A loop tryptophan, the second of two in a row, is the landmark of this site on a RICIN domain-containing protein from Streptomyces. What follows is a ranked series of variants of an 84-residue minibinder against it. All structures and outcomes are computed, and none has been confirmed by experiment.

Target: MLVKNVLGRAATVALAAAALPMTMSTTASASASANTVHWQNVATSVCLNWEEDWNQSAKLTPVGPCSTSSNVDWSQWREVSVDGKYWTFRPSRYANGGWTNLCLTSYNTVVYLEFCQDGNWWQQWEEIWTPNGWKLQHRGAGDVKGYYLDTDGSHLYTEPRNDGMNQVWK

Starting binder: DYDDFDFSNDDELLEQSEKLIEVFQEKLEEDDEKYSDRAKMTFKLLKKMVAEAEAGASDDEEDLKVLKQMIRNHAEAILKVLKQ

A model of the two together, with the target as the first chain:
Amino acid sequence: MLVKNVLGRAATVALAAAALPMTMSTTASASASANTVHWQNVATSVCLNWEEDWNQSAKLTPVGPCSTSSNVDWSQWREVSVDGKYWTFRPSRYANGGWTNLCLTSYNTVVYLEFCQDGNWWQQWEEIWTPNGWKLQHRGAGDVKGYYLDTDGSHLYTEPRNDGMNQVWK
Amino acid sequence: DYDDFDFSNDDELLEQSEKLIEVFQEKLEEDDEKYSDRAKMTFKLLKKMVAEAEAGASDDEEDLKVLKQMIRNHAEAILKVLKQ
């Protein structure tokens, strides 16, 4: 369960470990339980990345080399709980007196950053444990509901569940 | 000038968004290189969302609410780009 990144996650077990009444962890401290994560693709070794000026960014698929530098950490995300099951993924960027208010979003398999909106299922993701790492399942709506975050190393999209490692993240 | 757009009224959202789409399409035809790839992607998604809403894409009331919410978000983003 917690083979990957135990320290960087408000894993269901971690939040529930003390009291196991999940409602306490999810209602009172949802934003306070935000964690910082990196998502590295198992098949391609690229990371989920964000762009500083995403309104003017040329990238439609924000993947690339994983950042480990304390000076620039474009691979670092804040995961913010919606309800203990679903999470939003937001750039871990503090600027202009606040955290960047952008959420990882998908519509019709296109993955991009959009202003966070409460209750927007297209910005909500579930972390599914597998023996090979995590799959990130899009809540979404319509015909592509429940697709998984996937990459070929250069493009980022959602894809139906498969057994390949291109939709497995660590 | 662009202050005449109002996306807050659900009953007028599609009409207002269609007007915005016409305006931005004309700007793209004048000078495509003025706008970022992200603005162009946001615009492409806005057009698709409006088309789906016009077609009555879902009989699920919650799905339609989410679609309208996304249309509003994308329209506001495009309006912001026009004002820059």
């Amino acid at each position: 369960m917690l083979v990957k990144n135990v320290l960087g996650r408000a894993a269901t077990v971690a939040l529930a470990a003390a009291a196991l009444p999940m409602t306490m962890s999810t209602t009172a401290s949802a934003s306070a339980s935000a964690n910082t994560v990196h998502w590295q693709n198992v098949a391609t070794s690229v990371c989920l990345n964000w762009e500083e000026d995403w309104n003017q960014s040329a990238k439609l698929t924000p993947v690339g080399p994983c950042s480990t530098s304390s000076n620039v950490d474009w691979s670092q995300w804040r995961e913010v709980s919606v309800d203990g099951k679903y999470w939003t993924f937001r750039p871990s960027r503090y600027a202009n007196g606040g955290w960047t208010n952008l959420c990882l979003t998908s519509y019709n398999t296109v993955v991009y950053l959009e202003f966070c909106q409460d209750g927007n299922w297209w910005q909500q993701w579930e972390e599914i444990w597998t023996p090979n790492g995590w799959k990130l399942q899009h809540r979404g709506a319509g015909d592509v509901k429940g697709y998984y975050l996937d990459t070929d190393g250069s493009h980022l999209y959602t894809e139906p569940r498969n057994d390949g490692m291109n939709q497995v993240w660590k | 000038d662009y202050d005449d757009f109002d996306f807050s009224n659900d009953d007028e959202l599609l009409e207002q968004s269609e007007k915005l789409i016409e305006v931005f399409q004309e700007k793209l035809e004048e000078d495509d290189e003025k706008y970022s790839d992200r603005a162009k992607m946001t615009f492409k998604l806005l057009k698709k969302m409006v088309a789906e809403a016009e077609a009555g894409a879902s009989d699920d009331e919650e799905d339609l609410k989410v679609l309208k919410q996304m249309i509003r978000n994308h329209a506001e983003a495009i309006l912001k780009v026009l004002k820059q």

That tryptophan is the target's W122. The starting binder meets it with M49 from helix 2 and V66, L67 and M70 from helix 3. On the target's strands, Y107 hydrogen-bonds to binder E52, and Y112 touches binder M41, L45 and H74. Each step alters the working design, meaning the best so far, and is judged against it.

Step 1 is M41→F/M49→F/V66→D, and its predicted consequence for complex formation is a loss. The original residues rest on target Y112, Y107 and W122, while the variant cannot be placed with confidence. Rigid rings may fit badly where methionines could flex, or aspartate may resist burial against tryptophan, but these effects cannot be separated. The start remains the working design.

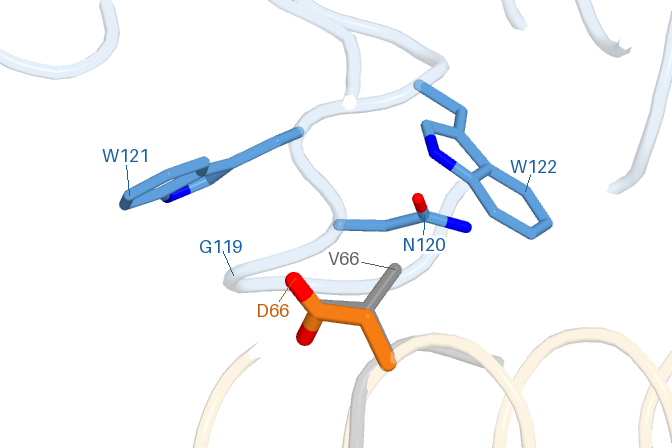
V66→D laid onto the earlier pose near target N120, W121 and W122, with the old side chain gray, the new one orange and target residues blue. The close-ups each come from a single predicted structure, whose polar contacts are dashed; the discussion ignores those that don't recur across predictions.

For step 2, swap in D63→Q and the design ends up a far stronger predicted binder. On helix 3, the aspartate only grazes target A141 and G142. Glutamine hydrogen-bonds to the target backbone at G119 and W121 and lies against W121 and W122, probably because it is longer and its neutral amide can donate hydrogen bonds. The pose also shifts: binder N73 gains a hydrogen bond to target E114, and binder H74 loses its bond to target Y112. Q63 is carried forward.

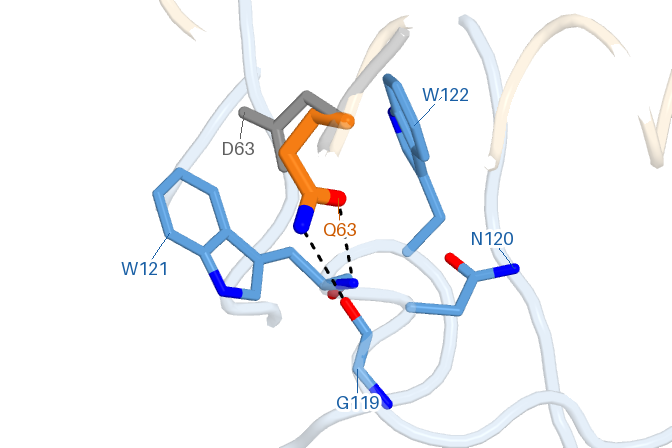
D63→Q, with the old binder laid onto the new pose, beside target G119, N120, W121 and W122.

In step 3, predicted binding after N73→F is far worse than that of the working design. Phenylalanine cannot keep this helix 3 residue's hydrogen bond to target E114, and no reliable pose emerges. A bulky nonpolar ring beside a carboxylate is a plausible cause. N73 stays.

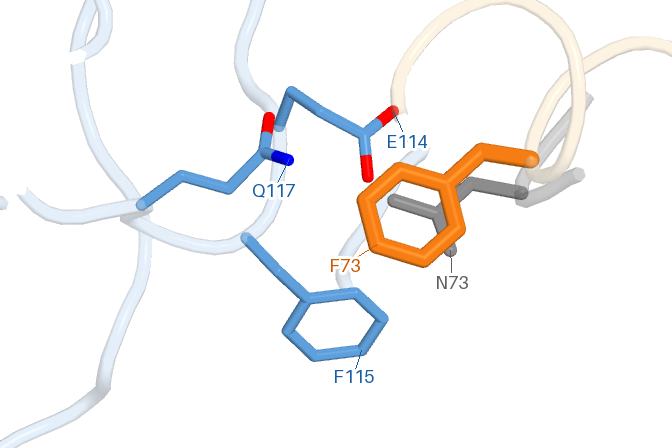
N73→F with target E114, F115 and Q117.

Step 4 is E52→W, and the computed call is far worse. From helix 2, the glutamate hydrogen-bonds to target Y107; with tryptophan, the binder's placement becomes uncertain. A carboxylate is a good acceptor for a tyrosine hydroxyl, a job the large indole presumably cannot take over. The change is dropped.

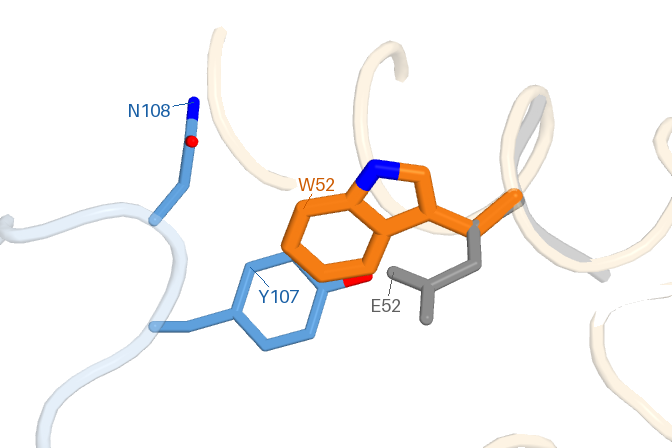
E52→W laid onto the earlier pose near target Y107 and N108.

If Q63→N is introduced, as in step 5, the predicted verdict for binding is impairment. Asparagine only brushes target W122 and A141, and the bonds to the target backbone at G119 and W121 disappear. It has the same amide on a side chain one carbon shorter, so reach seems to matter. Q63 stays.

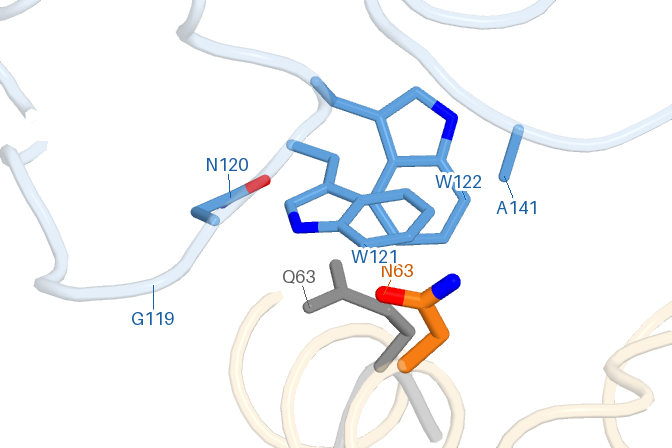
Q63→N among target G119, W121, W122 and A141.

At step 6, the model says S58→V strengthens the interface. Serine in this binder loop has no lasting contact, whereas valine settles against target W122, likely covering more of its nonpolar ring. Elsewhere, binder R38 bonds to the backbone of target A58, and binder E52 to that of target D143, although this brings like charges close. V58 joins the working design.

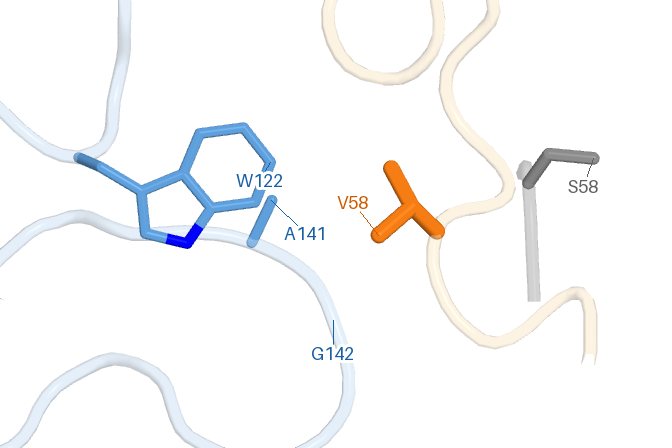
S58→V, with the old binder laid onto the new pose, beside target W122, A141 and G142.

Step 7, Q63→R, brings a predicted loss in complex formation. Arginine still touches target W121 but gives up glutamine's backbone hydrogen bonds and its contact with target W122 and A141. The backbone bonds gained in step 6 go too. Arginine is a capable donor, but is probably too long for this spot, and it is not kept.

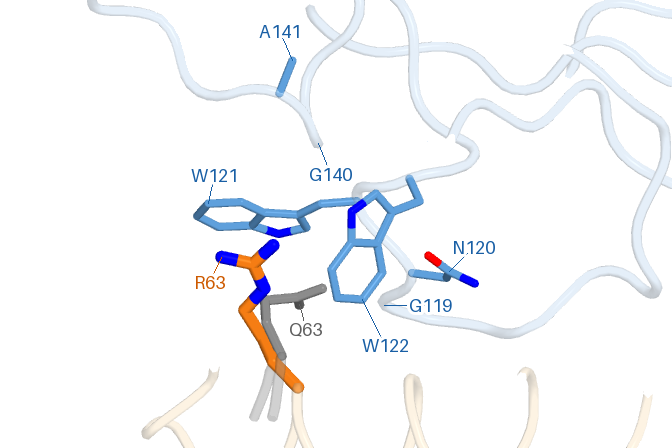
Q63→R with target G119, W121, W122 and A141.

Put in Q63→E for step 8 and the binder is expected to be far weaker. Where glutamine bonds to the target's tryptophan loop, the variant yields no trustworthy pose. Glutamate has nearly the same shape, which points to its charge or its inability to donate a hydrogen bond. The working design is unchanged.

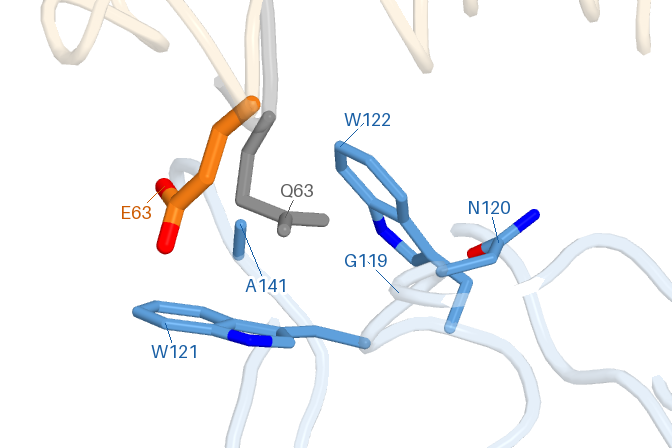
Q63→E laid onto the earlier pose beside target G119, W121 and W122.

In step 9, modelled binding after I21→M/K44→E/Q63→E is far worse than the working design's. Binder I21, on helix 1, has no regular target contact, K44 on helix 2 only skims target V110, and the variant has no dependable placement. Since Q63→E does similar damage alone, it could account for the result, which says little about the other two. None is kept.

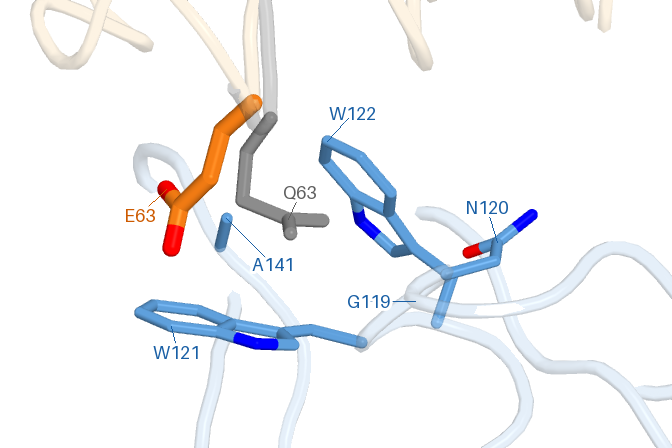
Q63→E from the triple variant, laid onto the earlier pose near target G119, W121, W122 and A141.

For step 10, L45→Y, the predicted call is far worse. This helix 2 leucine nestles against target Y107, V110 and Y112, and tyrosine loses Y107 from that set. Contacts rearrange elsewhere, with some gained, while binder R38 loses its salt bridge to target D53 and binder M41 leaves target V110. The larger ring may keep the helix from seating well. L45 stays.

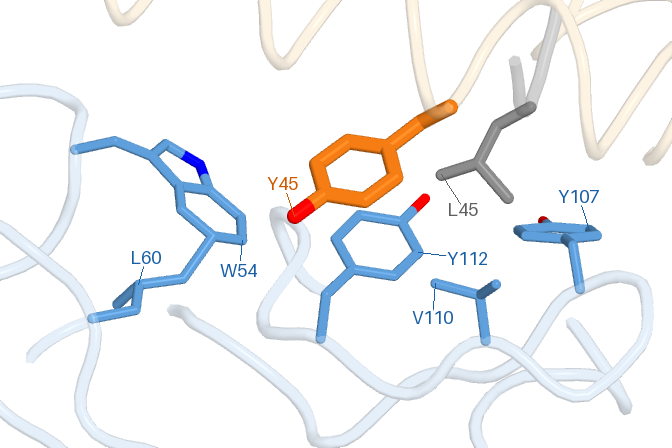
L45→Y with target W54, L60, Y107, V110 and Y112.

With M70→I in step 11, the computed verdict is impaired binding. Methionine extends from helix 3 onto target E114 and W122, while isoleucine makes only glancing contact with target Q117, N120 and W122. Binder R38 also loses its links to target D53 and A58. A shorter, branched side chain probably cannot span the gap, and M70 is retained.

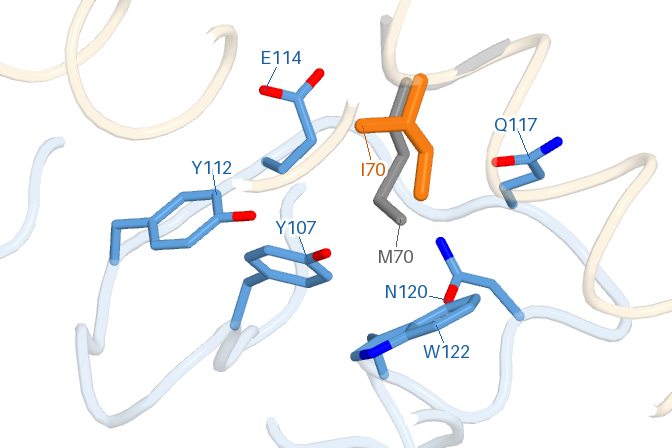
M70→I among target Y107, E114, Q117, N120 and W122.

In step 12, the model says K48→N leaves the interface about as strong as before. This helix 2 position trades contact with target N108 for contact with Y107. Binder R38 lets go of target D53 and A58, and binder M70 of target E114, at no clear net cost. The working design keeps K48.

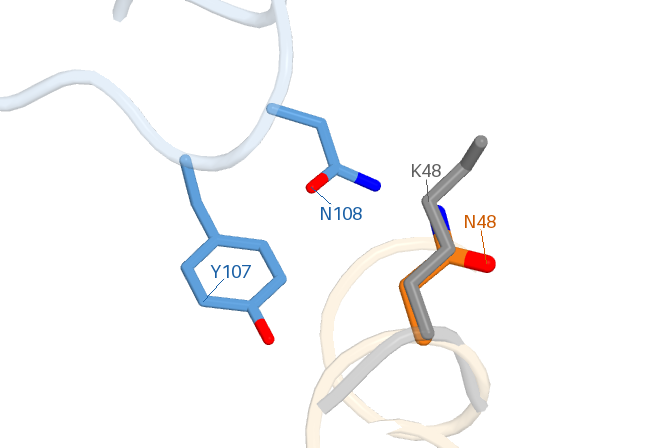
K48→N beside target Y107 and N108.

Step 13, R38→S, makes no real difference to predicted complex formation. The helix 2 arginine has a salt bridge with target D53 and a bond to the backbone of target A58, and serine replaces neither. Perhaps water competes well for these polar groups. It also suggests that losing these contacts is not what hurts in steps 7, 10 and 11. R38 remains.

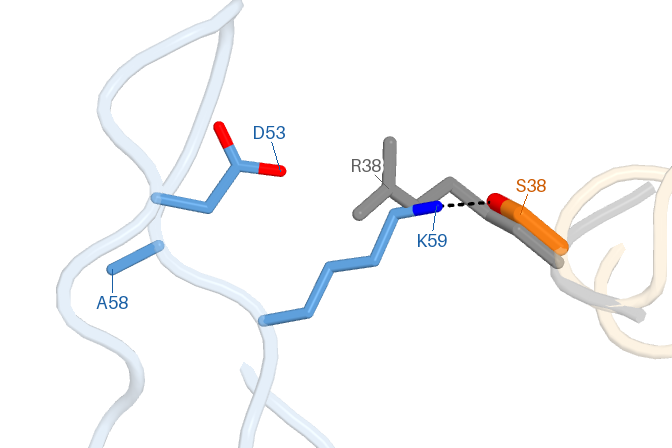
R38→S with target D53, A58 and K59.

Swap in L45→W at step 14 and the result is a far weaker binder in the prediction. Leucine's fit against target Y107, V110 and Y112 gives way to an uncertain pose. Together with the tyrosine variant, this suggests too little room for a large aromatic ring. Leucine is retained.

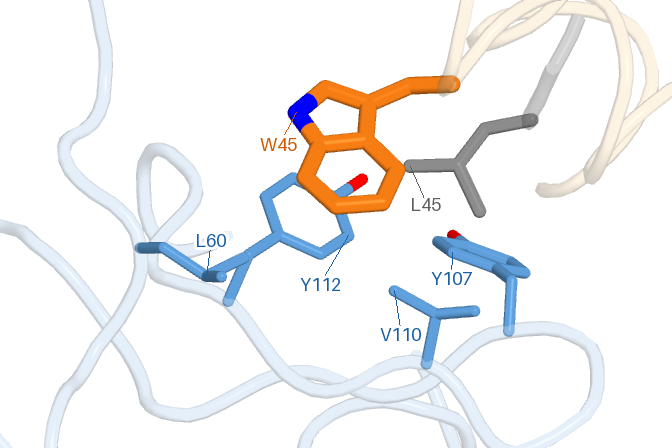
L45→W with target L60, Y107, V110 and Y112.

In step 15, expected binding after E52→R/V66→L/H74→Q falls far below the working design's. Beforehand, binder E52 bonds to target Y107 and D143, binder V66 lies on target Q117, N120 and W122, and binder H74 hardly reaches the target. The variant cannot be positioned reliably. Losing the acceptor for Y107 or crowding W122 could each contribute, but no single change can be blamed. All are dropped.

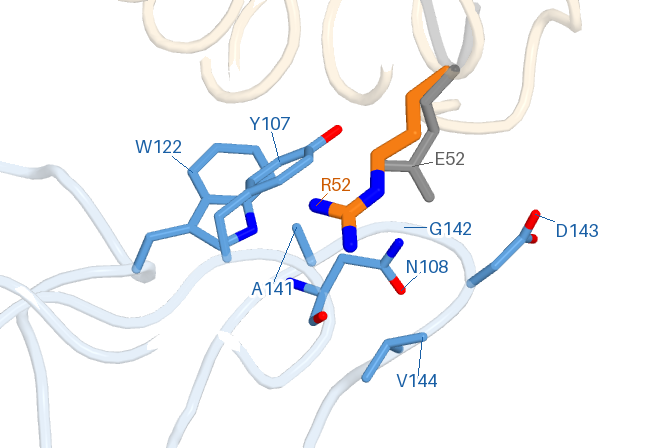
E52→R laid onto the earlier pose near target Y107, W122, G142 and D143.

Step 16 is E52→D, and the model's call is better. Aspartate keeps the hydrogen bond to target Y107 while withdrawing from target G142 and D143. Relief of repulsion from D143 may outweigh the lost bond to its backbone. Target Y107 also gains contact with binder M70 and loses it with binder L45. D52 is carried forward.

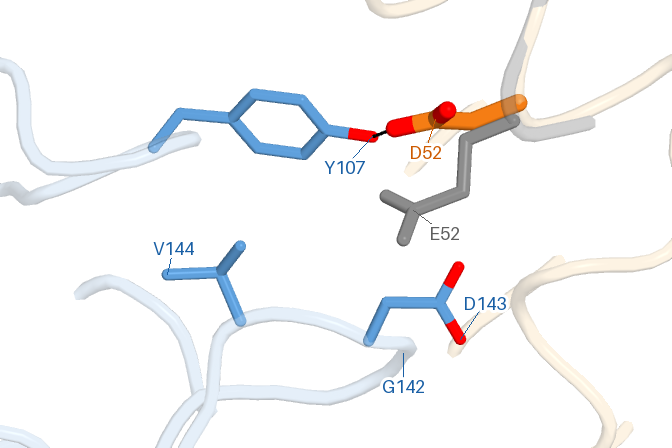
E52→D with target Y107, G142, D143 and V144.

If M41→L/K48→M/H74→Y is introduced in step 17, the predicted verdict is improvement. L41 sits against target Y112, which the methionine by now scarcely touches. M48 covers target Y107 and N108 as lysine does, but without the charge. Y74 exchanges histidine's contact with target Y112 for packing and a hydrogen bond at target E114. Binder R38 also gains a salt bridge to E114 and a bond to the backbone of target L113, while binder V66 and Q69 leave target Q117. The credit belongs to the set, and all three are kept.

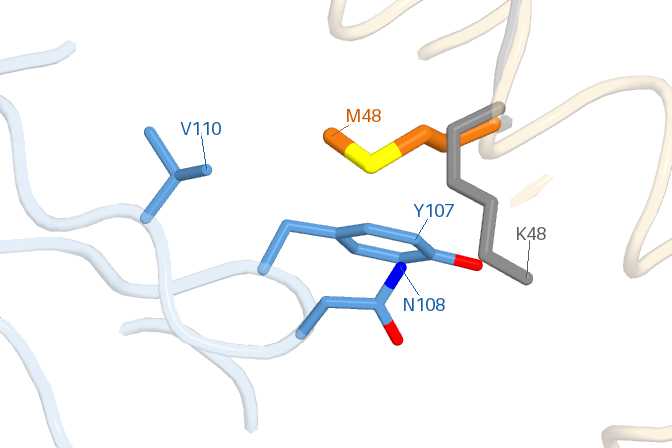
K48→M beside target Y107, N108 and V110.

This is the best design overall, ranked far above the start and with a confidently predicted interface. It carries M41→L/K48→M/E52→D/S58→V/D63→Q/H74→Y.

Final binder: DYDDFDFSNDDELLEQSEKLIEVFQEKLEEDDEKYSDRAKLTFKLLKMMVADAEAGAVDDEEQLKVLKQMIRNYAEAILKVLKQ

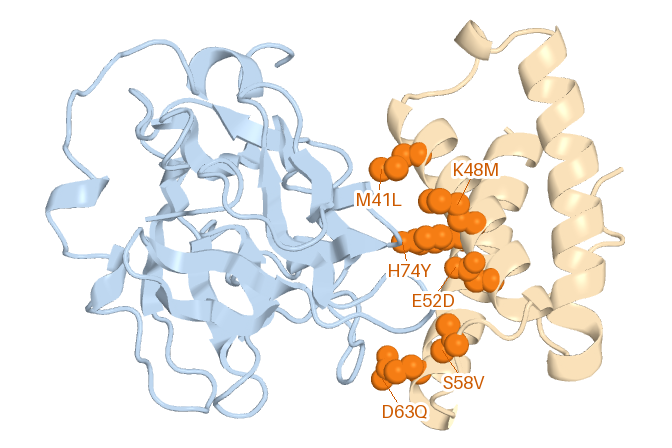
The whole final complex, with the target pale blue, the binder pale orange and side chains that differ from the start as orange spheres.

So what does this target want? At its tryptophan loop, the predictions favor glutamine at binder position 63, a neutral amide with the reach to bond to the backbone of target G119 and W121. Aspartate, glutamate, asparagine and arginine all rank lower. They also favor nonpolar cover for target W122, with valine over serine at binder position 58 and methionine over isoleucine at 70. Binder V66 and L67 complete that cover, though neither is tested alone.

Along the target's strands, the predictions favor leucine at binder position 45, against target V110 and Y112, and a short carboxylate at 52 that bonds to target Y107 while staying clear of D143. Binder L41, M48 and Y74 help as a group. Asparagine is preferred to phenylalanine at binder position 73, even though it is not among the final contacts, whereas R38 appears dispensable where it is tested. The clearest things to avoid, by these predictions, are a negative charge at binder position 63 and large aromatic rings at 45, 52 or 73.